An antibody Fv against a halobacterial CBS domain protein

Let's begin with the surface the antibody covers on our target, a CBS domain protein from Halobacteria. It is a long loop near the N-terminus and the helix that follows, where small hydrophobic residues and threonines lie among charged side chains. All structures and binding outcomes here are computed, not measured.

Here is the target: MSLDDLMRTDVVTTAPETPVDKVAAVMRDENVGSVVVVADGTPVGLVTDRDIAVRVAAGGEDPSTLTAESAMTPDPVTVDDDTGVFDLCTTMCDHEVRRMPVTDDGELVGIVTLDDLIVLLTAELGNLAGVIGAESPPY

And here is the starting binder: VH: QVQLQQPGAELVKPGASVRLSCKASGYTITNYGIYWVRQRPGQGLQSIGGIRPATGNTNFNERFKTKATLTVDKSSSIAYLQLNSLTSEDSAVYYCTRDEFYSIDDIFAYWGQGTLVTVSA VL: DIQMTQTTSSLSASLGDRVTISCRASQDVNNMLNWYQQKPDGTVKLLIYYASKLHSGVSSRFSGSGSGTDYSLTIKNLEQEDIATYFCQQSYRRPVTFGGGTKLEIK

Modelled complex:
Amino acid sequence: MSLDDLMRTDVVTTAPETPVDKVAAVMRDENVGSVVVVADGTPVGLVTDRDIAVRVAAGGEDPSTLTAESAMTPDPVTVDDDTGVFDLCTTMCDHEVRRMPVTDDGELVGIVTLDDLIVLLTAELGNLAGVIGAESPPY
Amino acid sequence: QVQLQQPGAELVKPGASVRLSCKASGYTITNYGIYWVRQRPGQGLQSIGGIRPATGNTNFNERFKTKATLTVDKSSSIAYLQLNSLTSEDSAVYYCTRDEFYSIDDIFAYWGQGTLVTVSA
Amino acid sequence: DIQMTQTTSSLSASLGDRVTISCRASQDVNNMLNWYQQKPDGTVKLLIYYASKLHSGVSSRFSGSGSGTDYSLTIKNLEQEDIATYFCQQSYRRPVTFGGGTKLEIK
């Protein structure tokens, strides 16, 4: 199974300069909880609705002057589009992340999430359990 | 290369509907938003709205919410703008556009050549 | 809706000149201001985004400046290919809106 079959290619992105109130409005309009910050085709950060809530609602910062670059988690953990599923799981575990941009020669081509990975692995485990049940003696 | 191909002209009668096509090539249509812009004769550009092909989600300029319907046929890579209840005020050039990224920044990097819609009896 | 005003509807200049086209927004657009070139045949091309960033493949003869409500596009060393109508567009608030355009002619 290749990463191309797992990743989402309709990644919602923004530029580093975009004001956070615009980012939040787009999160609402696109029904997403995170936006990848891209510079010259390269993922440079990730902004979540939690980041905005913390900086604006709790921190009192003006969302019209706060930029995506200022609010983002910089240098997101990424994977290459040729990464195997097991290496992907190891990377997520090692870095304790729930989502990773997917790149091809440093350029953004998709995103992979823990939720999608769990759904995929659960479906594959279901398929394998079916084989075991068909061939294994009942107890 | 990215291309957005539109037919050159449509002649329609008042009260009718028309469906304008925008054929996307050189990229995967589901990866980017498609937006529509109108230009009446001798006037500036006016946003109609956009569609996210992967989800079917639309956003409209409120002025066009009842006039226009946006759809995408993913298998043929064609986006559609349907205009209803046409009047002479709807005579214009209609452009489809695409952003540089699947970006929420509403920056229109790629443009079709436009379709001239003429509404006359 | 944010209204965009280009008070100069047409402008004549000579080859090699420097020209400046102005654009004013009805409210602060937070540098989310883009510039487009529409050739006489109807072809539209993005020139500048985020007020001052040059789009890939666009000549460095074009530059953008401004902030808040007041923005401008500057074209230096005017060439014949620059005959076009130039539109500003704000992308800060939906629906996005365009200026009325400034038609540039070479005399």

Numbering runs sequentially along each chain, with no antibody scheme. We compare each variant with the incumbent, the best design so far, which at first is the starting binder.

Heavy-chain R52Q + light-chain Y50H on the target: probable impairment. In CDR-H2, the arginine forms salt bridges with target D10 and E30, whereas neutral glutamine only rests against E30. In CDR-L2, histidine trades the tyrosine's contacts with target A15 and T18 for a hydrogen bond to E17. The lost charge pairing is a plausible cost, though either substitution could be responsible.

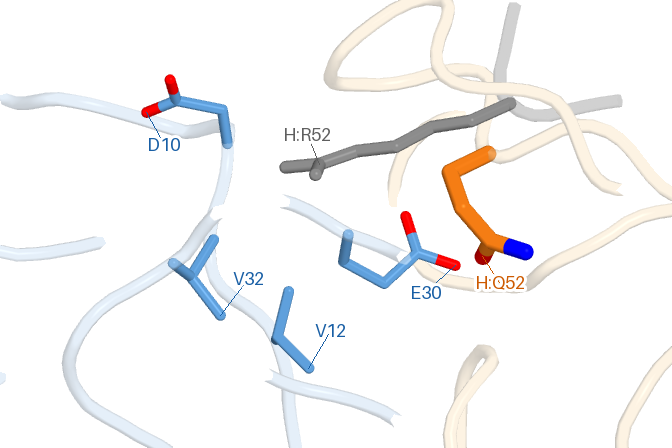
Heavy-chain R52Q near target D10 and E30, with the old side chain gray, the new one orange and target residues blue. Throughout, dashed lines are the polar contacts of just the one model drawn; the discussion ignores those that don't recur across predictions.

Predicted affinity for the heavy-chain Y102R + S103E variant goes down sharply. In the incumbent's CDR-H3, the tyrosine lies against target D10 and V11, and the serine grazes T13 and T14. The variant has no reliable placement on the target, so we have no new contacts to interpret.

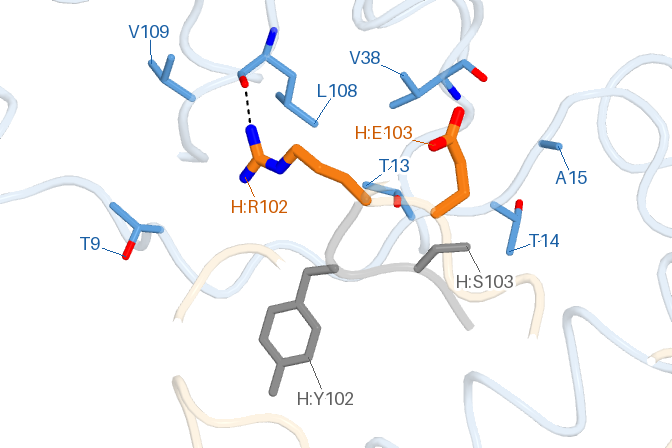
Heavy-chain Y102R + S103E with target T13, T14, A15 and V38.

Introduced into the binder, heavy-chain F101P + light-chain R94K gives a predicted affinity that is severely compromised. The phenylalanine makes no consistent target contact, while the CDR-L3 arginine pairs with target D29. The modelled complex becomes uncertain. Proline might distort CDR-H3, but the shorter lysine is a suspect too.

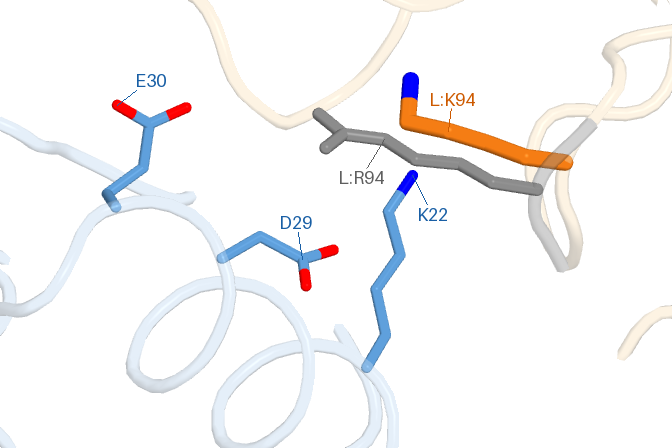
Light-chain R94K with target K22, D29 and E30.

In this binder, heavy-chain N57L + D106P is a major setback for predicted binding. The asparagine only brushes target E30, but the aspartate forms a salt bridge with target K22. No dependable pose emerges. Proline removes that charge and restricts the backbone, which makes it the likelier cause.

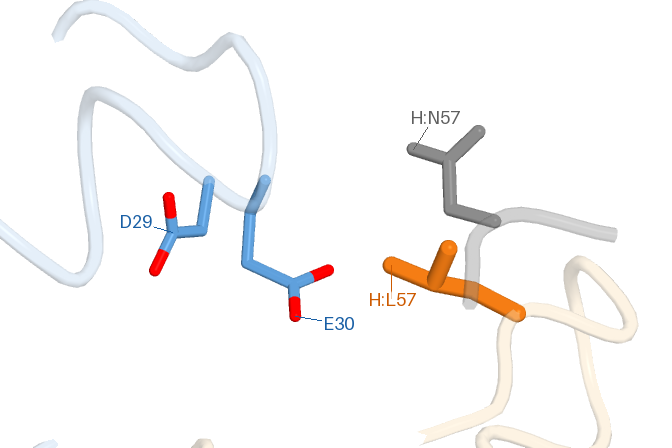
Heavy-chain N57L with target D29 and E30.

The heavy-chain D105E + light-chain Y92I variant looks, in the prediction, like a worse binder than the incumbent. Glutamate keeps the aspartate's hydrogen bonds to target T14 and T18, but loses its packing on T14 and its bond to the A15 backbone. Isoleucine gives up the tyrosine's hold on target P19 and D21, and neighbouring light-chain R93 loses its salt bridge to D21. New heavy-chain packing elsewhere apparently doesn't compensate.

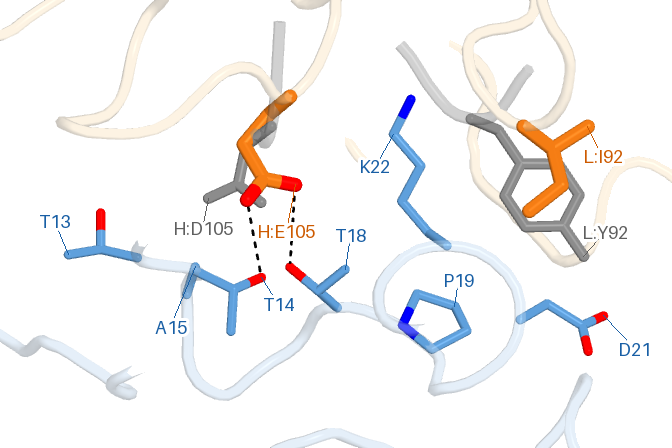
Heavy-chain D105E + light-chain Y92I with target T14, T18, P19 and D21.

Light-chain M32Q + S91N on the target: probable severe impairment. The CDR-L1 methionine covers target T18, P19 and K22, and the serine's backbone hydrogen-bonds to K22. The variant can't be placed with confidence. Perhaps polar amides fit poorly where a flexible hydrophobe and a small residue sat.

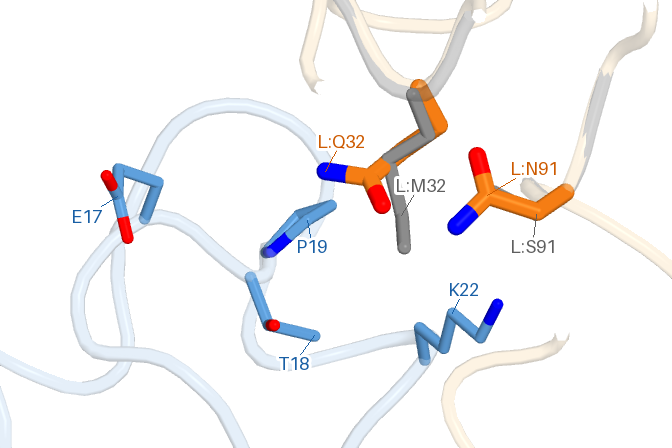
Light-chain M32Q + S91N with target T18, P19 and K22.

Predicted affinity for the heavy-chain I104L + D105F variant falls steeply. Isoleucine packs against target T14 and V26, while leucine only skims V26 and E30. Phenylalanine spreads from target V12 across to K22 and V26, but can't make the aspartate's hydrogen bonds. Added hydrophobic contact seems a poor exchange for that polar fit.

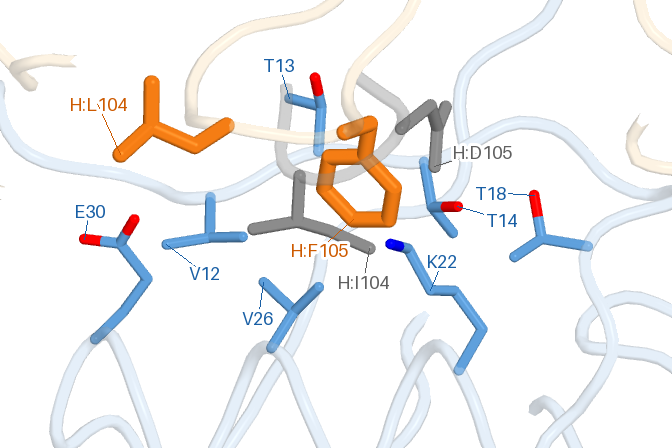
Heavy-chain I104L + D105F with target T14, T18, K22 and V26.

With heavy-chain T55Y + S103E, the binder's computed affinity is badly compromised. Both original residues touch the target lightly, the threonine at D10 and the serine at T13 and T14, yet no trustworthy pose survives. Notice that both variants carrying this glutamate fare badly. An extra negative charge may be unwelcome on this acidic target, though we haven't seen it alone.

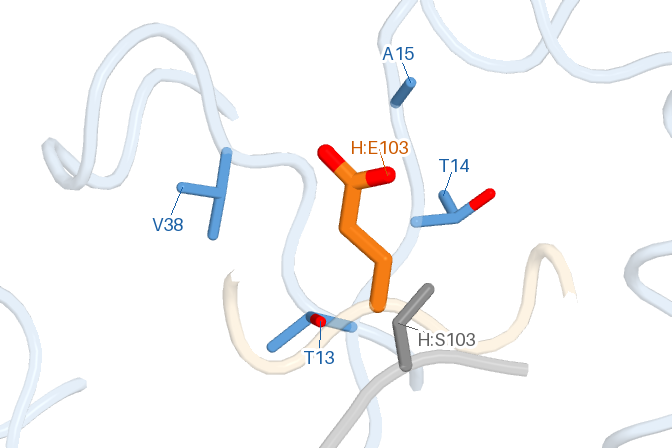
Heavy-chain S103E with target T13, T14, A15 and V38.

Introduced into this binder, heavy-chain F101T + Y102F is a predicted improvement for binding. The threonine just reaches target T13, where phenylalanine had no stable contact. Next door, the ring sheds its hydroxyl and moves from target D10 and V11 to pack on T13, L108 and V109. That more hydrophobic setting plausibly suits it. The pair shares the credit, and this variant becomes the incumbent.

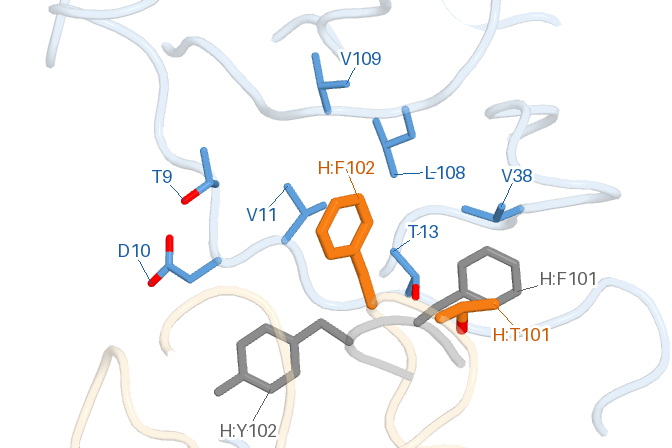
Heavy-chain F101T + Y102F with target D10, V11, T13, L108 and V109.

The heavy-chain N31G + light-chain R94K variant is modelled as a worse binder than the incumbent. Glycine drops the CDR-H1 asparagine's hydrogen bond to target T9. The arginine now bridges to target D29 and E30, whereas lysine holds no lasting contact. Keeping a positive charge apparently isn't enough to keep those salt bridges.

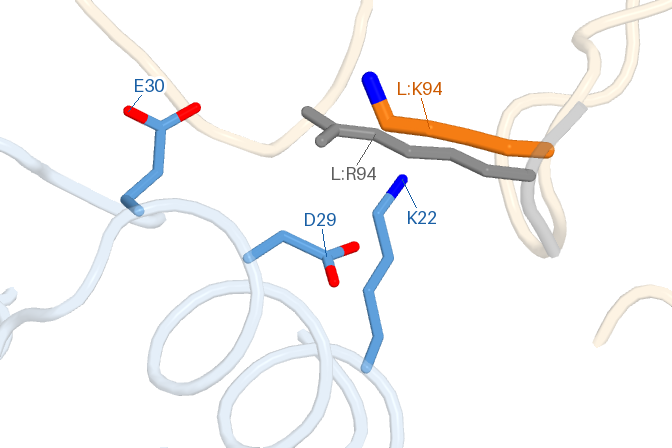
Light-chain R94K with target K22, D29 and E30.

Heavy-chain R52Y + light-chain Y92H on the target: probable large impairment. The substitutions remove the arginine that pairs with target E30 and the tyrosine that engages P19 and D21. With no credible pose we can't separate them, but once again a loss accompanies removing this arginine.

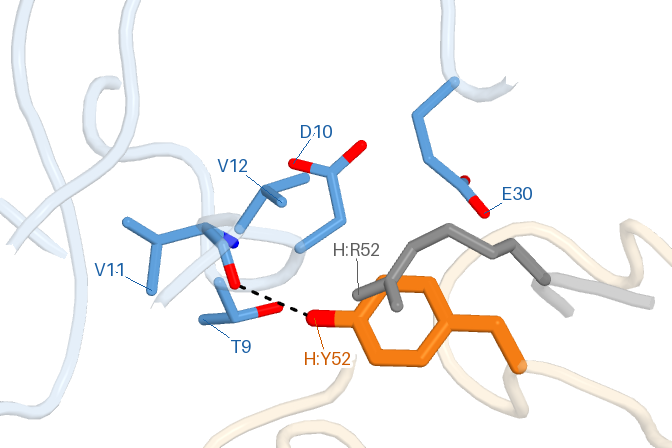
Heavy-chain R52Y with target D10 and E30.

Predicted affinity for the light-chain N30R + Y50F variant goes up. In CDR-L1, arginine keeps the asparagine's packing on target P19 and its hydrogen bond to the S64 backbone. Phenylalanine stays on target A15 but loses the tyrosine's contacts with E17 and T18. Elsewhere, heavy-chain I104 gains packing on target V23. These contacts don't clearly explain the gain. Both substitutions join the incumbent.

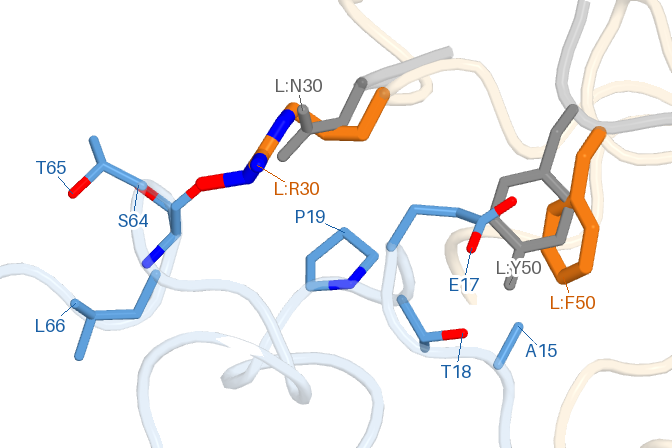
Light-chain N30R + Y50F with target A15, T18, P19 and S64.

Introduced into the binder, heavy-chain R52E + I104K leaves predicted affinity deeply compromised. The arginine now pairs with target D10, and the isoleucine nestles among target T14, V23, V26 and V35. The variant finds no convincing pose. We can infer trouble from either change, since one puts an acid beside acids and the other puts a charge into a hydrophobic patch.

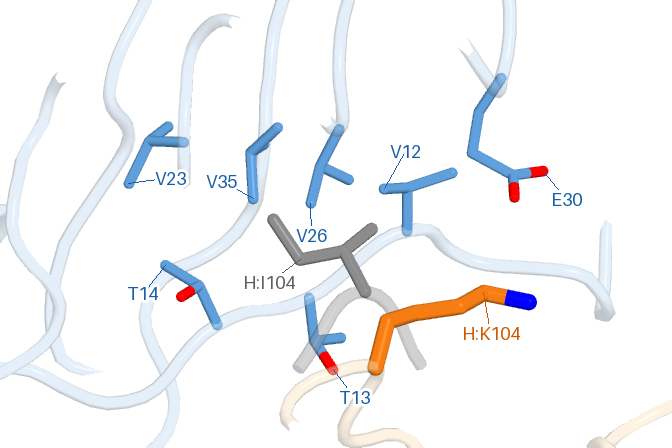
Heavy-chain I104K with target T14, V23, V26 and V35.

In this binder, heavy-chain S103K + light-chain Y92L is expected to improve binding. Lysine gives up the serine's side-chain hydrogen bonds to the target backbone, keeps the main-chain bonds to T13, and adds a salt bridge with D10. That would fit the poor showing of glutamate here. Leucine keeps the tyrosine's packing on target P19, which the earlier isoleucine did not, but lets go of D21. The salt bridge is an attractive explanation, although it isn't isolated. We carry both substitutions into the incumbent.

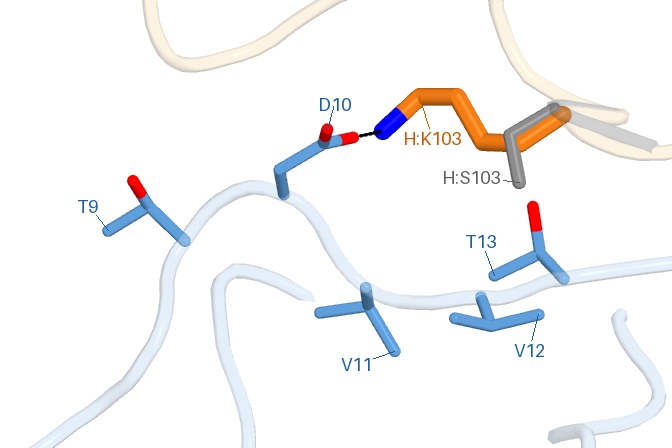
Heavy-chain S103K with target D10, V11 and T13.

The heavy-chain I104L + light-chain S91F variant looks, by computation, like a much worse binder than the incumbent. The phenylalanine preserves the serine's backbone bond to target K22. Leucine, however, loses the backbone pairing with target T13 and the packing on T14, V23 and V35, lying instead on V26 and E30. We saw a similar shift with this leucine before, which suggests that isoleucine's branching matters.

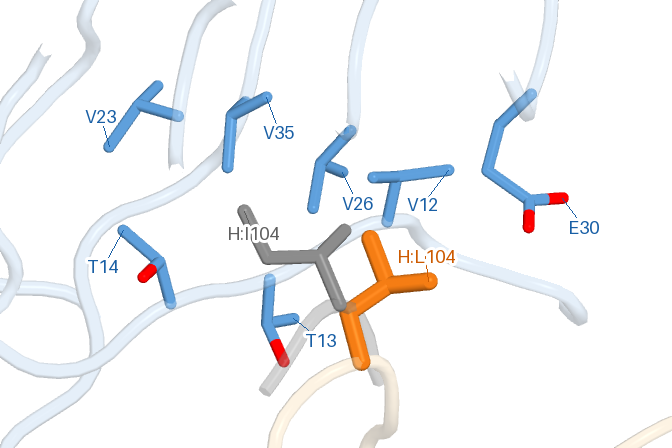
Heavy-chain I104L with target T13, V23, V26, E30 and V35.

Heavy-chain F102L + light-chain R30K on the target: probable impairment. The phenylalanine by now rests on target T14, A15 and V38, and the smaller leucine no longer reaches V38. Lysine keeps the arginine's contacts and even adds a salt bridge to target D21. The lost aromatic packing may outweigh that gain, and the incumbent stays.

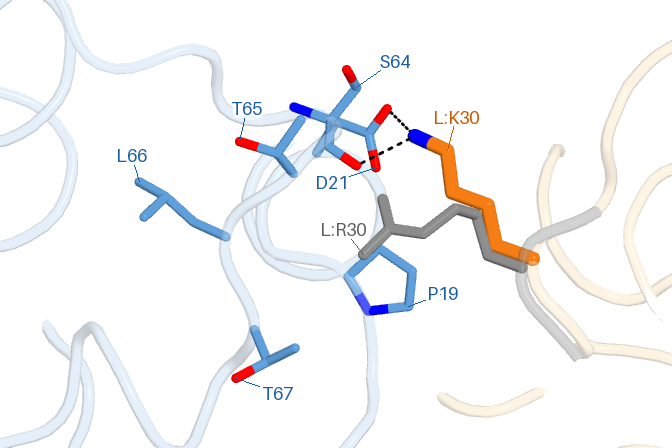
Light-chain R30K with target P19, D21 and S64.

The best design overall therefore carries heavy-chain F101T + Y102F + S103K and light-chain N30R + Y50F + Y92L. It is predicted to bind far better than the start, with a confidently modelled interface.

Here is its sequence: VH: QVQLQQPGAELVKPGASVRLSCKASGYTITNYGIYWVRQRPGQGLQSIGGIRPATGNTNFNERFKTKATLTVDKSSSIAYLQLNSLTSEDSAVYYCTRDETFKIDDIFAYWGQGTLVTVSA VL: DIQMTQTTSSLSASLGDRVTISCRASQDVRNMLNWYQQKPDGTVKLLIYFASKLHSGVSSRFSGSGSGTDYSLTIKNLEQEDIATYFCQQSLRRPVTFGGGTKLEIK

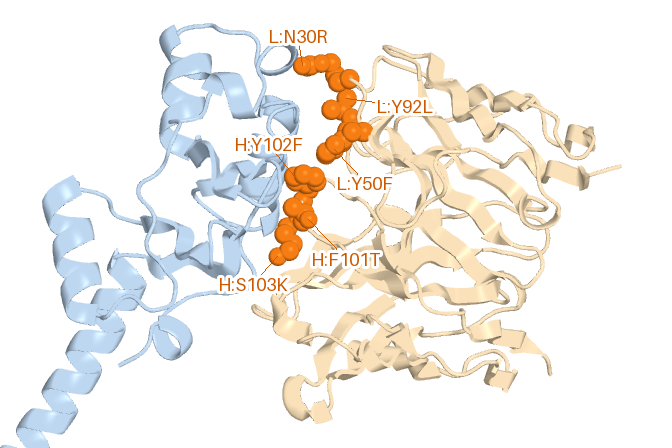
The whole final complex, with the target pale blue, the binder pale orange and side chains that differ from the start as orange spheres.

So what does this target want? Since the substitutions came in pairs, any single preference is an inference. At the centre, the predictions favor a CDR-H3 whose backbone pairs with target T13. Heavy-chain T101 and F102 pack on target V38, heavy-chain I104 fits against target V23, V26 and V35, and the short acid of heavy-chain D105 hydrogen-bonds to target T14 and T18.

Around that centre, they favor complementary charges: heavy-chain R52 and K103 for target D10, heavy-chain D106 for target K22, and light-chain K53, R93 and R94 for target E17, D21 and E30. Light-chain M32, F50 and L92 supply hydrophobic cover over target A15 to P19, with light-chain R30 reaching the target S64 backbone and heavy-chain N31 bonding to target T9.

The predictions argue against acids at heavy-chain 52 or 103, prolines at heavy-chain 101 or 106, and larger residues at light-chain 91. They also caution against swaps that only look conservative, such as heavy-chain I104L or D105E and light-chain R94K, because shape and reach seem to matter here as much as chemical class.